Interviewer: What surface does this antibody Fv cover on its target, a DinI family protein?

Designer: Mostly a helical stretch rich in acidic and amide side chains, along with neighbouring loops and a hydrophobic patch where helix meets strand. All the structures and changes in binding here are computed, not measured.

Interviewer: The target sequence is: MRIEIMLVKNQKTSQSVVDAFREEVDKRVIALFPNAVVQVRQGSYNKIEMPGVEVDEDRRRLNDLLQNVWADDSWLH

The starting heavy chain (HC) and light chain (LC) are: VH: QVQLVQSGAEVKKPGSSVKVSCKASGGSISNYHIHWVRQAPGQGLEWIGRINLSSGNTNYNQKFKGRATITADKSTSTAYMELSSLRSEDTAVYYCARGQTKTGHLLNYWGQGTLVTVSS VL: QIQLTQSPSSLSASVGDRVTITCSASSSDFGIYWYQQKPGKAPKAWIYYTDRLASGVPSRFSGSGSGTDYTLTISSLQPEDFATYYCQQRSLNLSTFGGGTKVEIK

A model of the two together, with the target as the first chain:
């Protein structure tokens, strides 16, 4: 199971923010799917891809998780 | 059952300040934020800012930085919003609202609103 | 700050019609929230995470979109759906509301 995330590159998404985001998402994803691999990179827009996630509910849970992390900055620092 | 109860309506003169309170009761209060949102007569919703009740951390709409101050008293589960240098354009209903972490702080509990009227 | 533009600002439709309202963001995000407000009342949470219905919201409502463009759809408009609908974008503890879309029943 692999989750690939693109974060939009702007003043709010410095490298330290990206690194903290990756760490938090990785922690939460592994809690749900212990064998998952999370990759985060920067690009022109926000995007998530989930190659090999076949169950629709698993895709929805992962999308909800990502939106939850993005909505709240408690993981920064 | 979560309930947010706000202080009563206020009439203020231009140049003064107002402080609206929002007392939360019922349910768990951990890991949630109180948001302040206003609505001028006939207008849309305008987000003012929020406070994390656990940490005291705040974030503000840039429009209100320097005029709005959001605080909280954890011992009474009460949040406050103070708006200074009032003008007639600040006449609005002021709402507090609460979201929980698991829904990405969807604002699913709202106070009854506090009408603040700024007139000379 | 992110700007949200809702379209249309108001609309009038008949009971049973399919209604679609849009919310466009000035900057890409992972999702949008929607609120319903009736006159004289506080807003109610309606849709979160773009497409999840809040508790008690009828299944005729749906949300969709990604990036900068989002929609709320009512598949068959009912008399109780008369309200103003607001989109909200959340990003790193900052928030912005759209200008609202007033839905009138004819």
């Amino acid at each position: 199971m692999r989750i690939e995330i693109m974060l939009v590159k702007n003043q709010k998404t410095s490298q330290s923010v990206v690194d903290a985001f990756r760490e938090e998402v990785d922690k939460r994803v592994i809690a749900l799917f212990p064998n998952a691999v999370v990759q985060v990179r920067q690009g022109s827009y926000n995007k998530i891809e989930m190659p090999g996630v076949e169950v629709d509910e698993d895709r929805r849970r992962l999308n909800d998780l990502l939106q939850n992390v993005w909505a709240d900055d408690s993981w920064l620092h | 059952q979560v309930q947010l109860v706000q202080s009563g309506a206020e009439v203020k003169k231009p140049g003064s300040s107002v402080k609206v309170s929002c007392k939360a009761s019922g349910g768990s209060i951990s890991n949630y934020h109180i948001h302040w949102v206003r609505q001028a007569p006939g207008q849309g919703l305008e987000w003012i800012g929020r406070i994390n009740l656990s940490s005291g951390n705040t974030n503000y709409n840039q429009k209100f930085k320097g005029r709005a101050t959001i605080t909280a008293d954890k011992s009474t589960s009460t949040a406050y919003m103070e708006l200074s240098s009032l003008r007639s354009e600040d006449t609005a209903v002021y709402y507090c609202a609460r979201g929980q972490t698991k829904t990405g702080h969807l604002l699913n509990y709202w106070g009854q609103g506090t009408l603040v009227t700024v007139s000379s | 700050q992110i700007q949200l533009t809702q379209s249309p600002s108001s609309l009038s439709a008949s009971v049973g019609d399919r209604v679609t309202i849009t919310c466009s963001a000035s900057s890409s995000d992972f999702g949008i929230y929607w609120y319903q407000q009736k006159p004289g009342k506080a807003p109610k949470a309606w849709i979160y995470y773009t497409d999840r219905l809040a508790s008690g919201v009828p299944s005729r409502f749906s949300g969709s979109g990604s990036g900068t463009d989002y929609t709320l759809t009512i598949s068959s408009l009912q008399p109780e759906d008369f309200a103003t609908y607001y989109c909200q974008q959340r990003s790193l503890n900052l928030s912005t509301f759209g200008g609202g879309t007033k839905v009138e029943i004819k």

Numbering runs sequentially along each chain, rather than by an antibody scheme, and residues without HC or LC belong to the target. Does LC S28D improve recognition of the target?

Designer: No, predicted recognition is worse than for the parent, meaning the best design so far. LC Ser28, in CDR-L1, rests against Tyr45 and makes a backbone hydrogen bond to Asn46. The aspartate variant cannot be placed reliably, so a poor fit for the charge is only an inference.

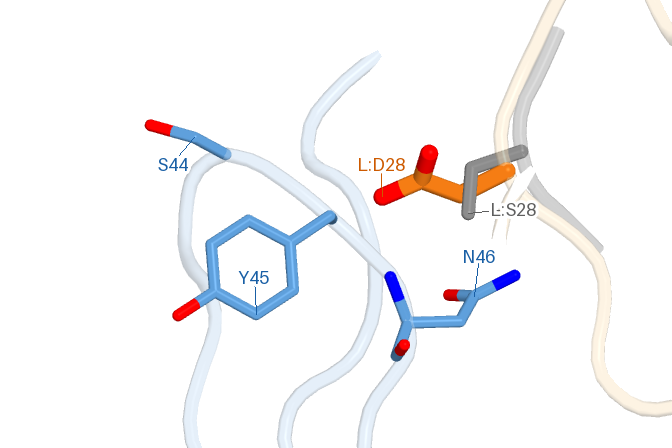
LC S28D is overlaid on the parent's pose near Tyr45 and Asn46, with the old side chain gray, the new one orange and target residues blue. Only one of the repeated predictions is pictured each time, with dashes for its possible hydrogen bonds; the text follows the consensus of the predictions, so the two can differ.

Interviewer: Is the LC S28L+S91L variant a stronger binder?

Designer: No, it's predicted to be weaker. Besides altering the contact with Tyr45, it replaces LC Ser91, which hydrogen-bonds to Lys12 from CDR-L3. Leucine may be too bulky at either site, but the new contacts are uncertain.

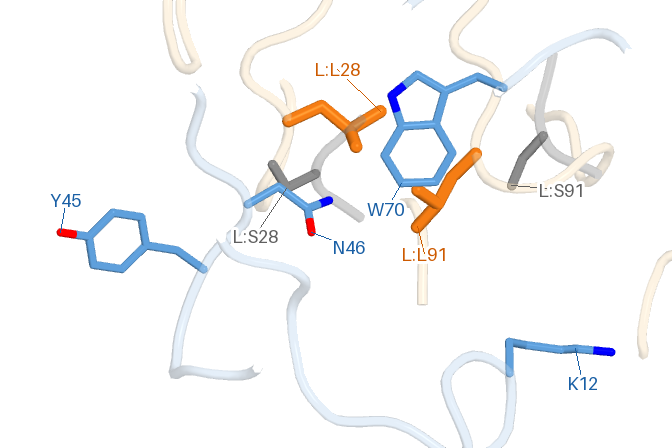
LC S28L+S91L is shown with Lys12, Tyr45, Asn46 and Trp70.

Interviewer: What's LC R52D+N93Y likely to do to binding?

Designer: Likely diminish it. LC Arg52 forms a salt bridge with Asp64, while LC Asn93 lies against Asp72 and hydrogen-bonds to Asp73. No dependable pose emerges. An acid facing Asp64 could be repelled, and tyrosine could crowd its neighbours, but this round cannot separate those effects.

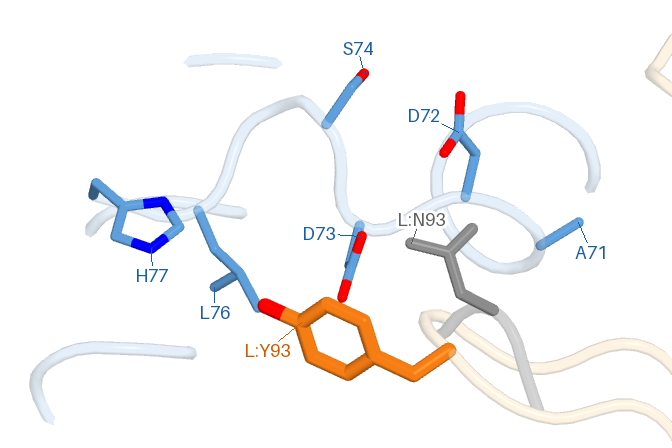
LC N93Y is overlaid on the parent's pose beside Ala71, Asp72 and Asp73.

Interviewer: Does HC G104D leave binding unchanged?

Designer: No, predicted binding goes down. HC Gly104, in CDR-H3, only grazes Asn68 and Ala71. The variant's placement is unclear; perhaps there is little room for a side chain.

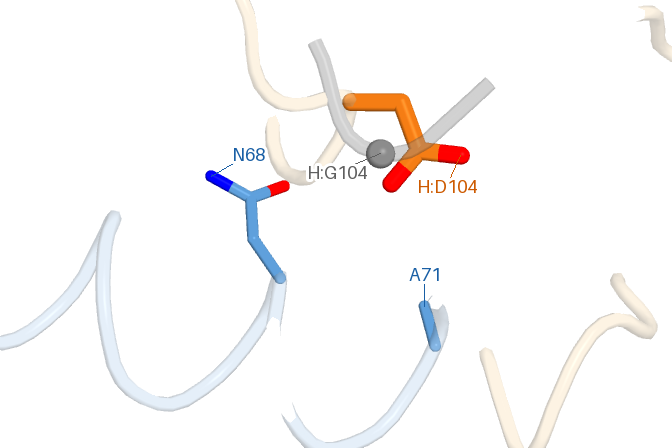
HC G104D is shown near Asn68 and Ala71.

Interviewer: I'm curious whether LC R52N holds the target more firmly than the parent does.

Designer: No, less firmly, by prediction. Asparagine removes a positive charge close to Arg60, but also gives up the salt bridge to Asp64. The bridge seems to matter more, though the variant's geometry is unresolved.

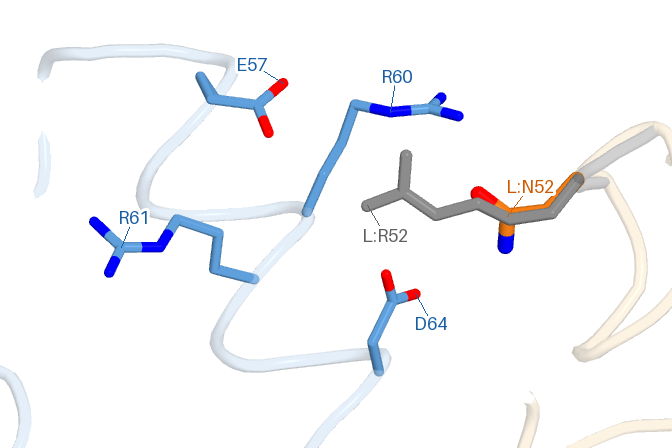
LC R52N is overlaid on the parent's pose near Arg60 and Asp64.

Interviewer: Is HC G104P expected to keep, gain or lose binding?

Designer: It's likely to lose binding. Proline, like aspartate, yields no trustworthy pose. The faint contacts of HC Gly104 explain little, so its small size or backbone freedom may be what counts.

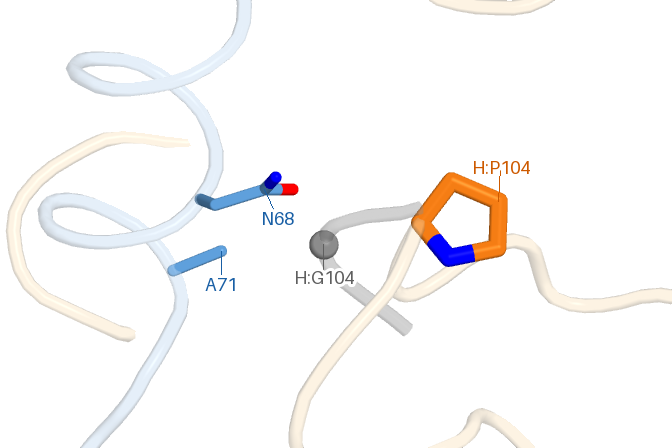
HC G104P is shown with Asn68 and Ala71.

Interviewer: Does LC F30I+T50Q confer better recognition?

Designer: No, modelled recognition worsens. LC Phe30 nestles among Leu7, Asn46, Lys47, Leu66 and Trp70, whereas LC Thr50 merely brushes Gln67. Isoleucine may fill that patch less well than an aromatic ring, but with paired substitutions and no settled structure, the cause stays open.

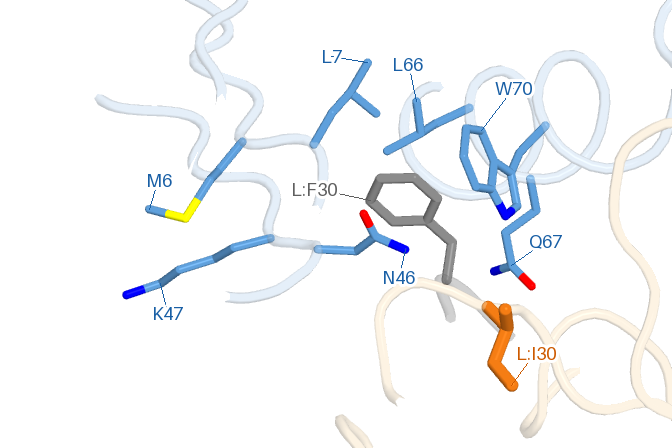
LC F30I is overlaid on the parent's pose among Leu7, Lys47, Leu66 and Trp70.

Interviewer: Is LC Y49N+L94P a stronger binder?

Designer: No, it's expected to be weaker. LC Tyr49, in CDR-L2, lies along Asp64, Gln67 and Asn68, hydrogen-bonding to the last. LC Leu94 hardly reaches Lys12. The new arrangement is uncertain: asparagine may cover less of the helix, or proline may distort CDR-L3.

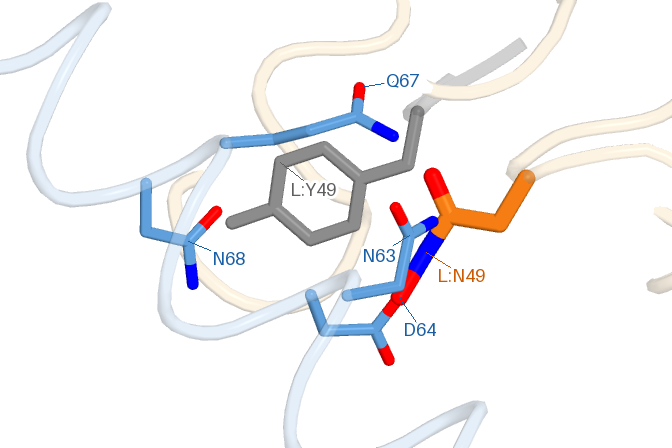
LC Y49N is shown with Asp64, Gln67 and Asn68.

Interviewer: What's LC R90L likely to do to binding?

Designer: Likely enhance it, and this variant becomes the parent. Both arginine and leucine pack against Ala71, but a nonpolar side chain plausibly suits that methyl group better than a charged one. Elsewhere, LC Phe30 gains contact with Ile5, LC Ser91 trades its Lys12 hydrogen bond for packing against Trp70, and LC Arg52 stops leaning on Arg60.

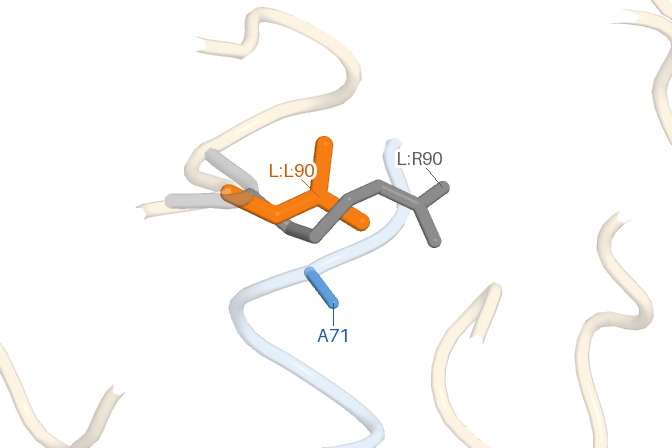
LC R90L is shown beside Ala71.

Interviewer: Does LC F30L+L90D leave binding unchanged?

Designer: No, computed binding drops sharply. The variant loses the ring of LC Phe30 from the hydrophobic patch and puts an acid in place of LC Leu90, by Ala71 and near Asp72. Either could be costly, and there is no reliable pose to consult.

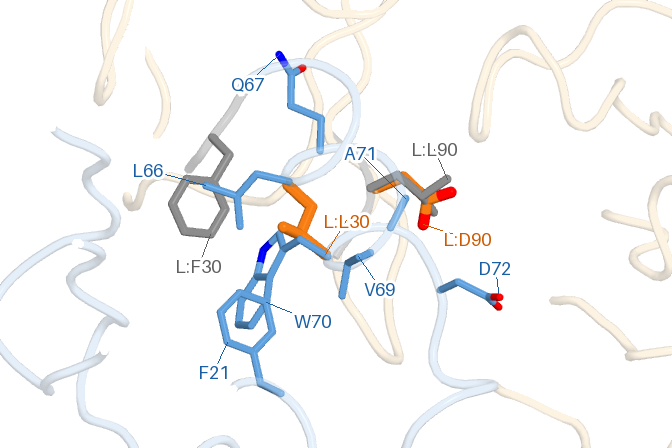
LC F30L+L90D is overlaid on the parent's pose near Leu66, Trp70, Ala71 and Asp72.

Interviewer: Does LC Y49S leave the target more firmly bound than the parent does?

Designer: No, less firmly in the prediction. This time LC Tyr49 changes alone. Serine is probably too short to span Asp64, Gln67 and Asn68 as the ring does, although its own contacts cannot be assigned.

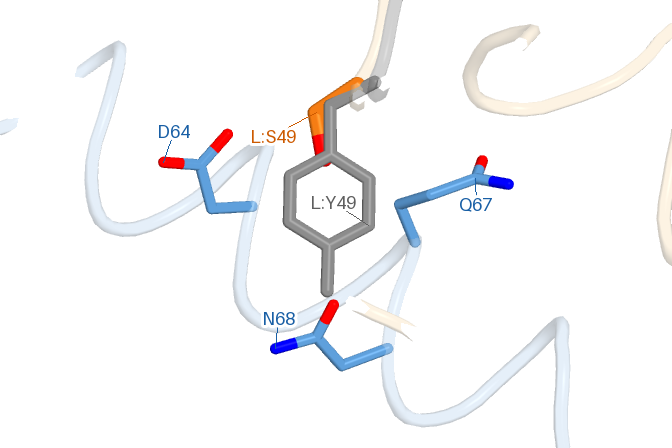
LC Y49S is shown with Asp64, Gln67 and Asn68.

Interviewer: Should LC N93G keep, gain or lose binding?

Designer: It's likely to gain a great deal, and it is carried forward. Glycine keeps the backbone-to-backbone hydrogen bond with Ala71 while shedding asparagine's packing and hydrogen bonds with Asp72 and Asp73. LC Ser28 now reaches Val8, and LC Phe30 reaches Phe21 and Gln67. Lost contacts don't explain a gain, but glycine may let the loop settle with less strain.

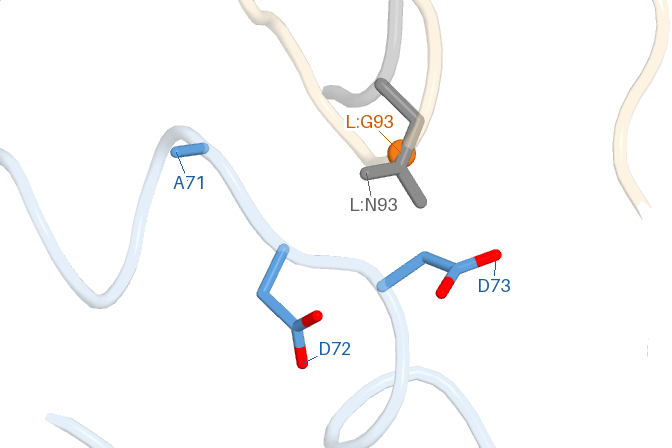
LC N93G is shown with Ala71, Asp72 and Asp73.

Interviewer: Does LC Y49W improve recognition?

Designer: No, predicted recognition worsens. Tryptophan still covers Asp64, Gln67 and Asn68, but lacks tyrosine's hydrogen bonds to Gln67 and Asn68. HC Gly104 gains a backbone bond to Asn68, while HC His105 and LC Phe30 lose some packing. An aromatic ring alone appears insufficient.

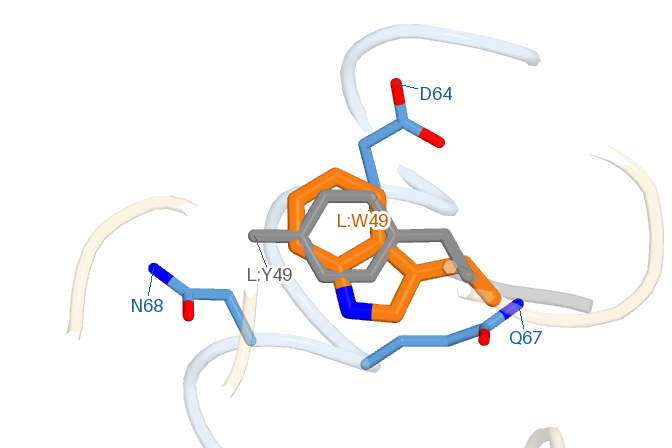
LC Y49W is shown against Asp64, Gln67 and Asn68.

Interviewer: Is LC Y49H+T50S a stronger binder?

Designer: No, it's modelled as weaker. Histidine hydrogen-bonds to Asp64 and Asn68, but loses the packing against Asn68 and the backbone bond to Gln67. Serine drops the Gln67 hydrogen bond that LC Thr50 makes in this parent. The salt bridge from LC Asp51 to Arg60 also goes, and LC Phe30 exchanges Phe21 and Leu66 for Ile48. Neither substitution can be blamed alone.

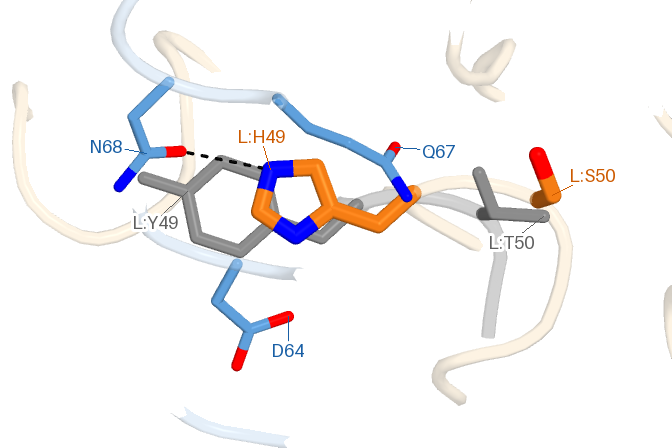
LC Y49H+T50S is shown with Asp64, Gln67 and Asn68.

Interviewer: What's LC D29L+S91A likely to do to binding?

Designer: Likely enhance it, so both substitutions join the parent. LC Asp29 and LC Ser91 each hydrogen-bond to Trp70 beforehand. Afterwards, LC Ala91 still packs against that ring, LC Leu29 only skims Asn46, and the contacts with Val8 and Phe21 lapse, as does that of LC Phe30 with Gln67. The contacts offer no clear explanation; having fewer polar groups to strip of water around Trp70 may help.

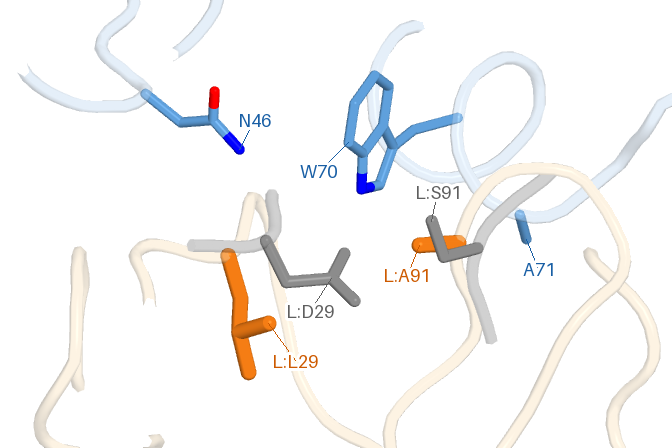
LC D29L+S91A is shown with Asn46, Trp70 and Ala71.

Interviewer: Does LC I32N leave binding unchanged?

Designer: Yes, predicted binding is about the same, and the parent stays. Either side chain makes only glancing contact with Gln67, which may explain the tolerance. HC His105 loses its packing against Asp72 at no evident cost.

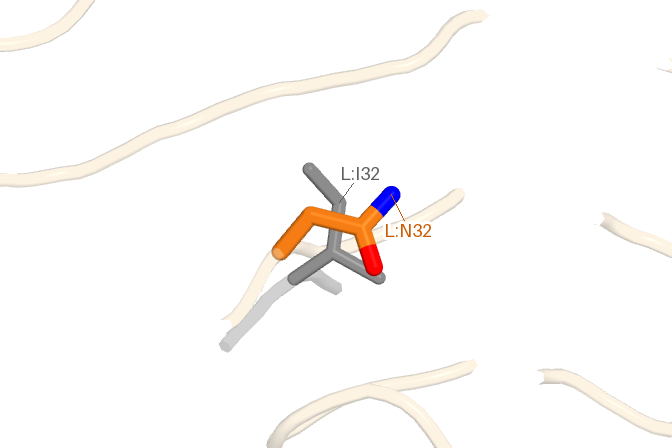
LC I32N is shown with no target residue close enough to draw.

Interviewer: I'm curious whether LC S28A+L94F holds the target more firmly.

Designer: No, about as firmly by prediction, so neither is kept. Alanine retains the backbone bond and packing with Asn46, but loses serine's other hydrogen bond there and its Tyr45 contact. Phenylalanine adds packing against Lys12, while LC Tyr49 loses its backbone bond to Gln67. These changes may cancel, or each may matter little.

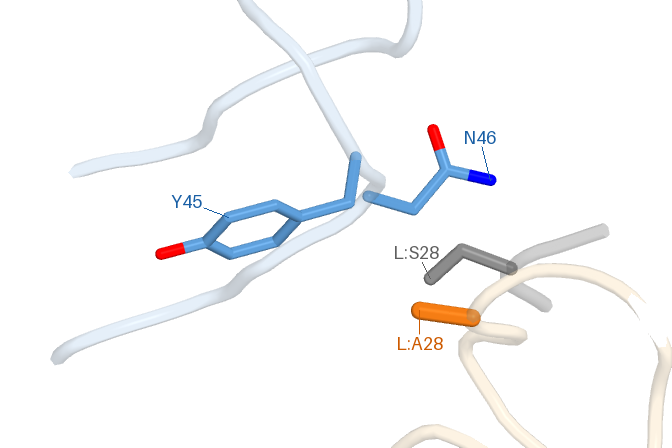
LC S28A is shown with Tyr45 and Asn46.

Interviewer: Is LC R52S expected to keep, gain or lose binding?

Designer: It's likely to lose a great deal. Serine makes no lasting target contact, so the Asp64 salt bridge disappears. LC Tyr49 also loses its hydrogen bonds to Gln67 and Asn68, and LC Thr50 its bond to Gln67. That suggests the arginine steadies all of CDR-L2 against the helix.

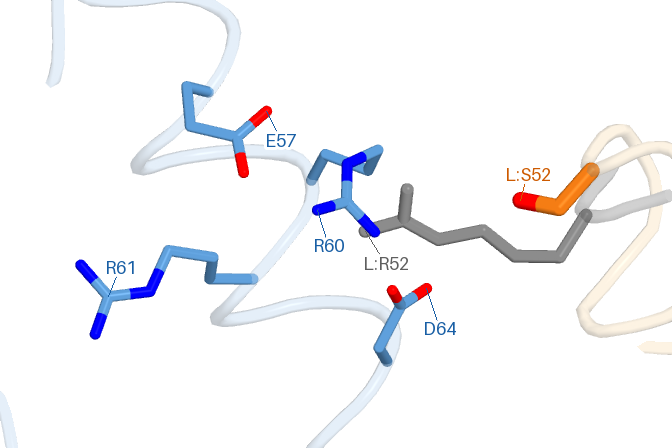
LC R52S is shown with Glu57, Arg60, Arg61 and Asp64.

Interviewer: Which design comes out best overall?

Designer: The one carrying LC D29L+R90L+S91A+N93G, which is predicted to bind far better than the start and has a confidently modelled interface. Its sequence is: VH: QVQLVQSGAEVKKPGSSVKVSCKASGGSISNYHIHWVRQAPGQGLEWIGRINLSSGNTNYNQKFKGRATITADKSTSTAYMELSSLRSEDTAVYYCARGQTKTGHLLNYWGQGTLVTVSS VL: QIQLTQSPSSLSASVGDRVTITCSASSSLFGIYWYQQKPGKAPKAWIYYTDRLASGVPSRFSGSGSGTDYTLTISSLQPEDFATYYCQQLALGLSTFGGGTKVEIK

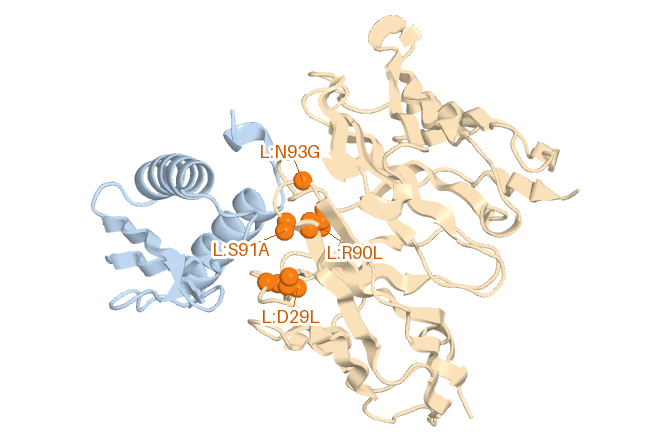
The whole final complex shows the target in pale blue, the binder in pale orange and the side chains that differ from the start as orange spheres.

Interviewer: What does this target want from a binder?

Designer: The predictions favor an interface carried mainly by the light chain. LC Phe30 fills the hydrophobic patch around Ile5, Leu7, Leu66 and Trp70, though its replacements are only assessed in pairs. Along the helix, LC Tyr49 supplies both a ring and hydrogen bonds, LC Arg52 pairs with Asp64, LC Asp51 pairs with Arg60, and LC Thr50 bonds to Gln67. The heavy chain adds backbone bonds from HC Thr101 and HC Lys102 to Asn68, with HC His105 meeting Asp72 and HC Arg50 meeting Asp73.

Around Trp70 and Ala71, they favor nonpolar or small residues: LC Leu90, LC Gly93 and, taken together, LC Leu29 and LC Ala91. There, LC Leu92 and LC Gly93 hydrogen-bond backbone to backbone with the target. They disfavor removing the charge of LC Arg52, shrinking or enlarging LC Tyr49, putting aspartate in place of LC Ser28, and replacing HC Gly104 with aspartate or proline.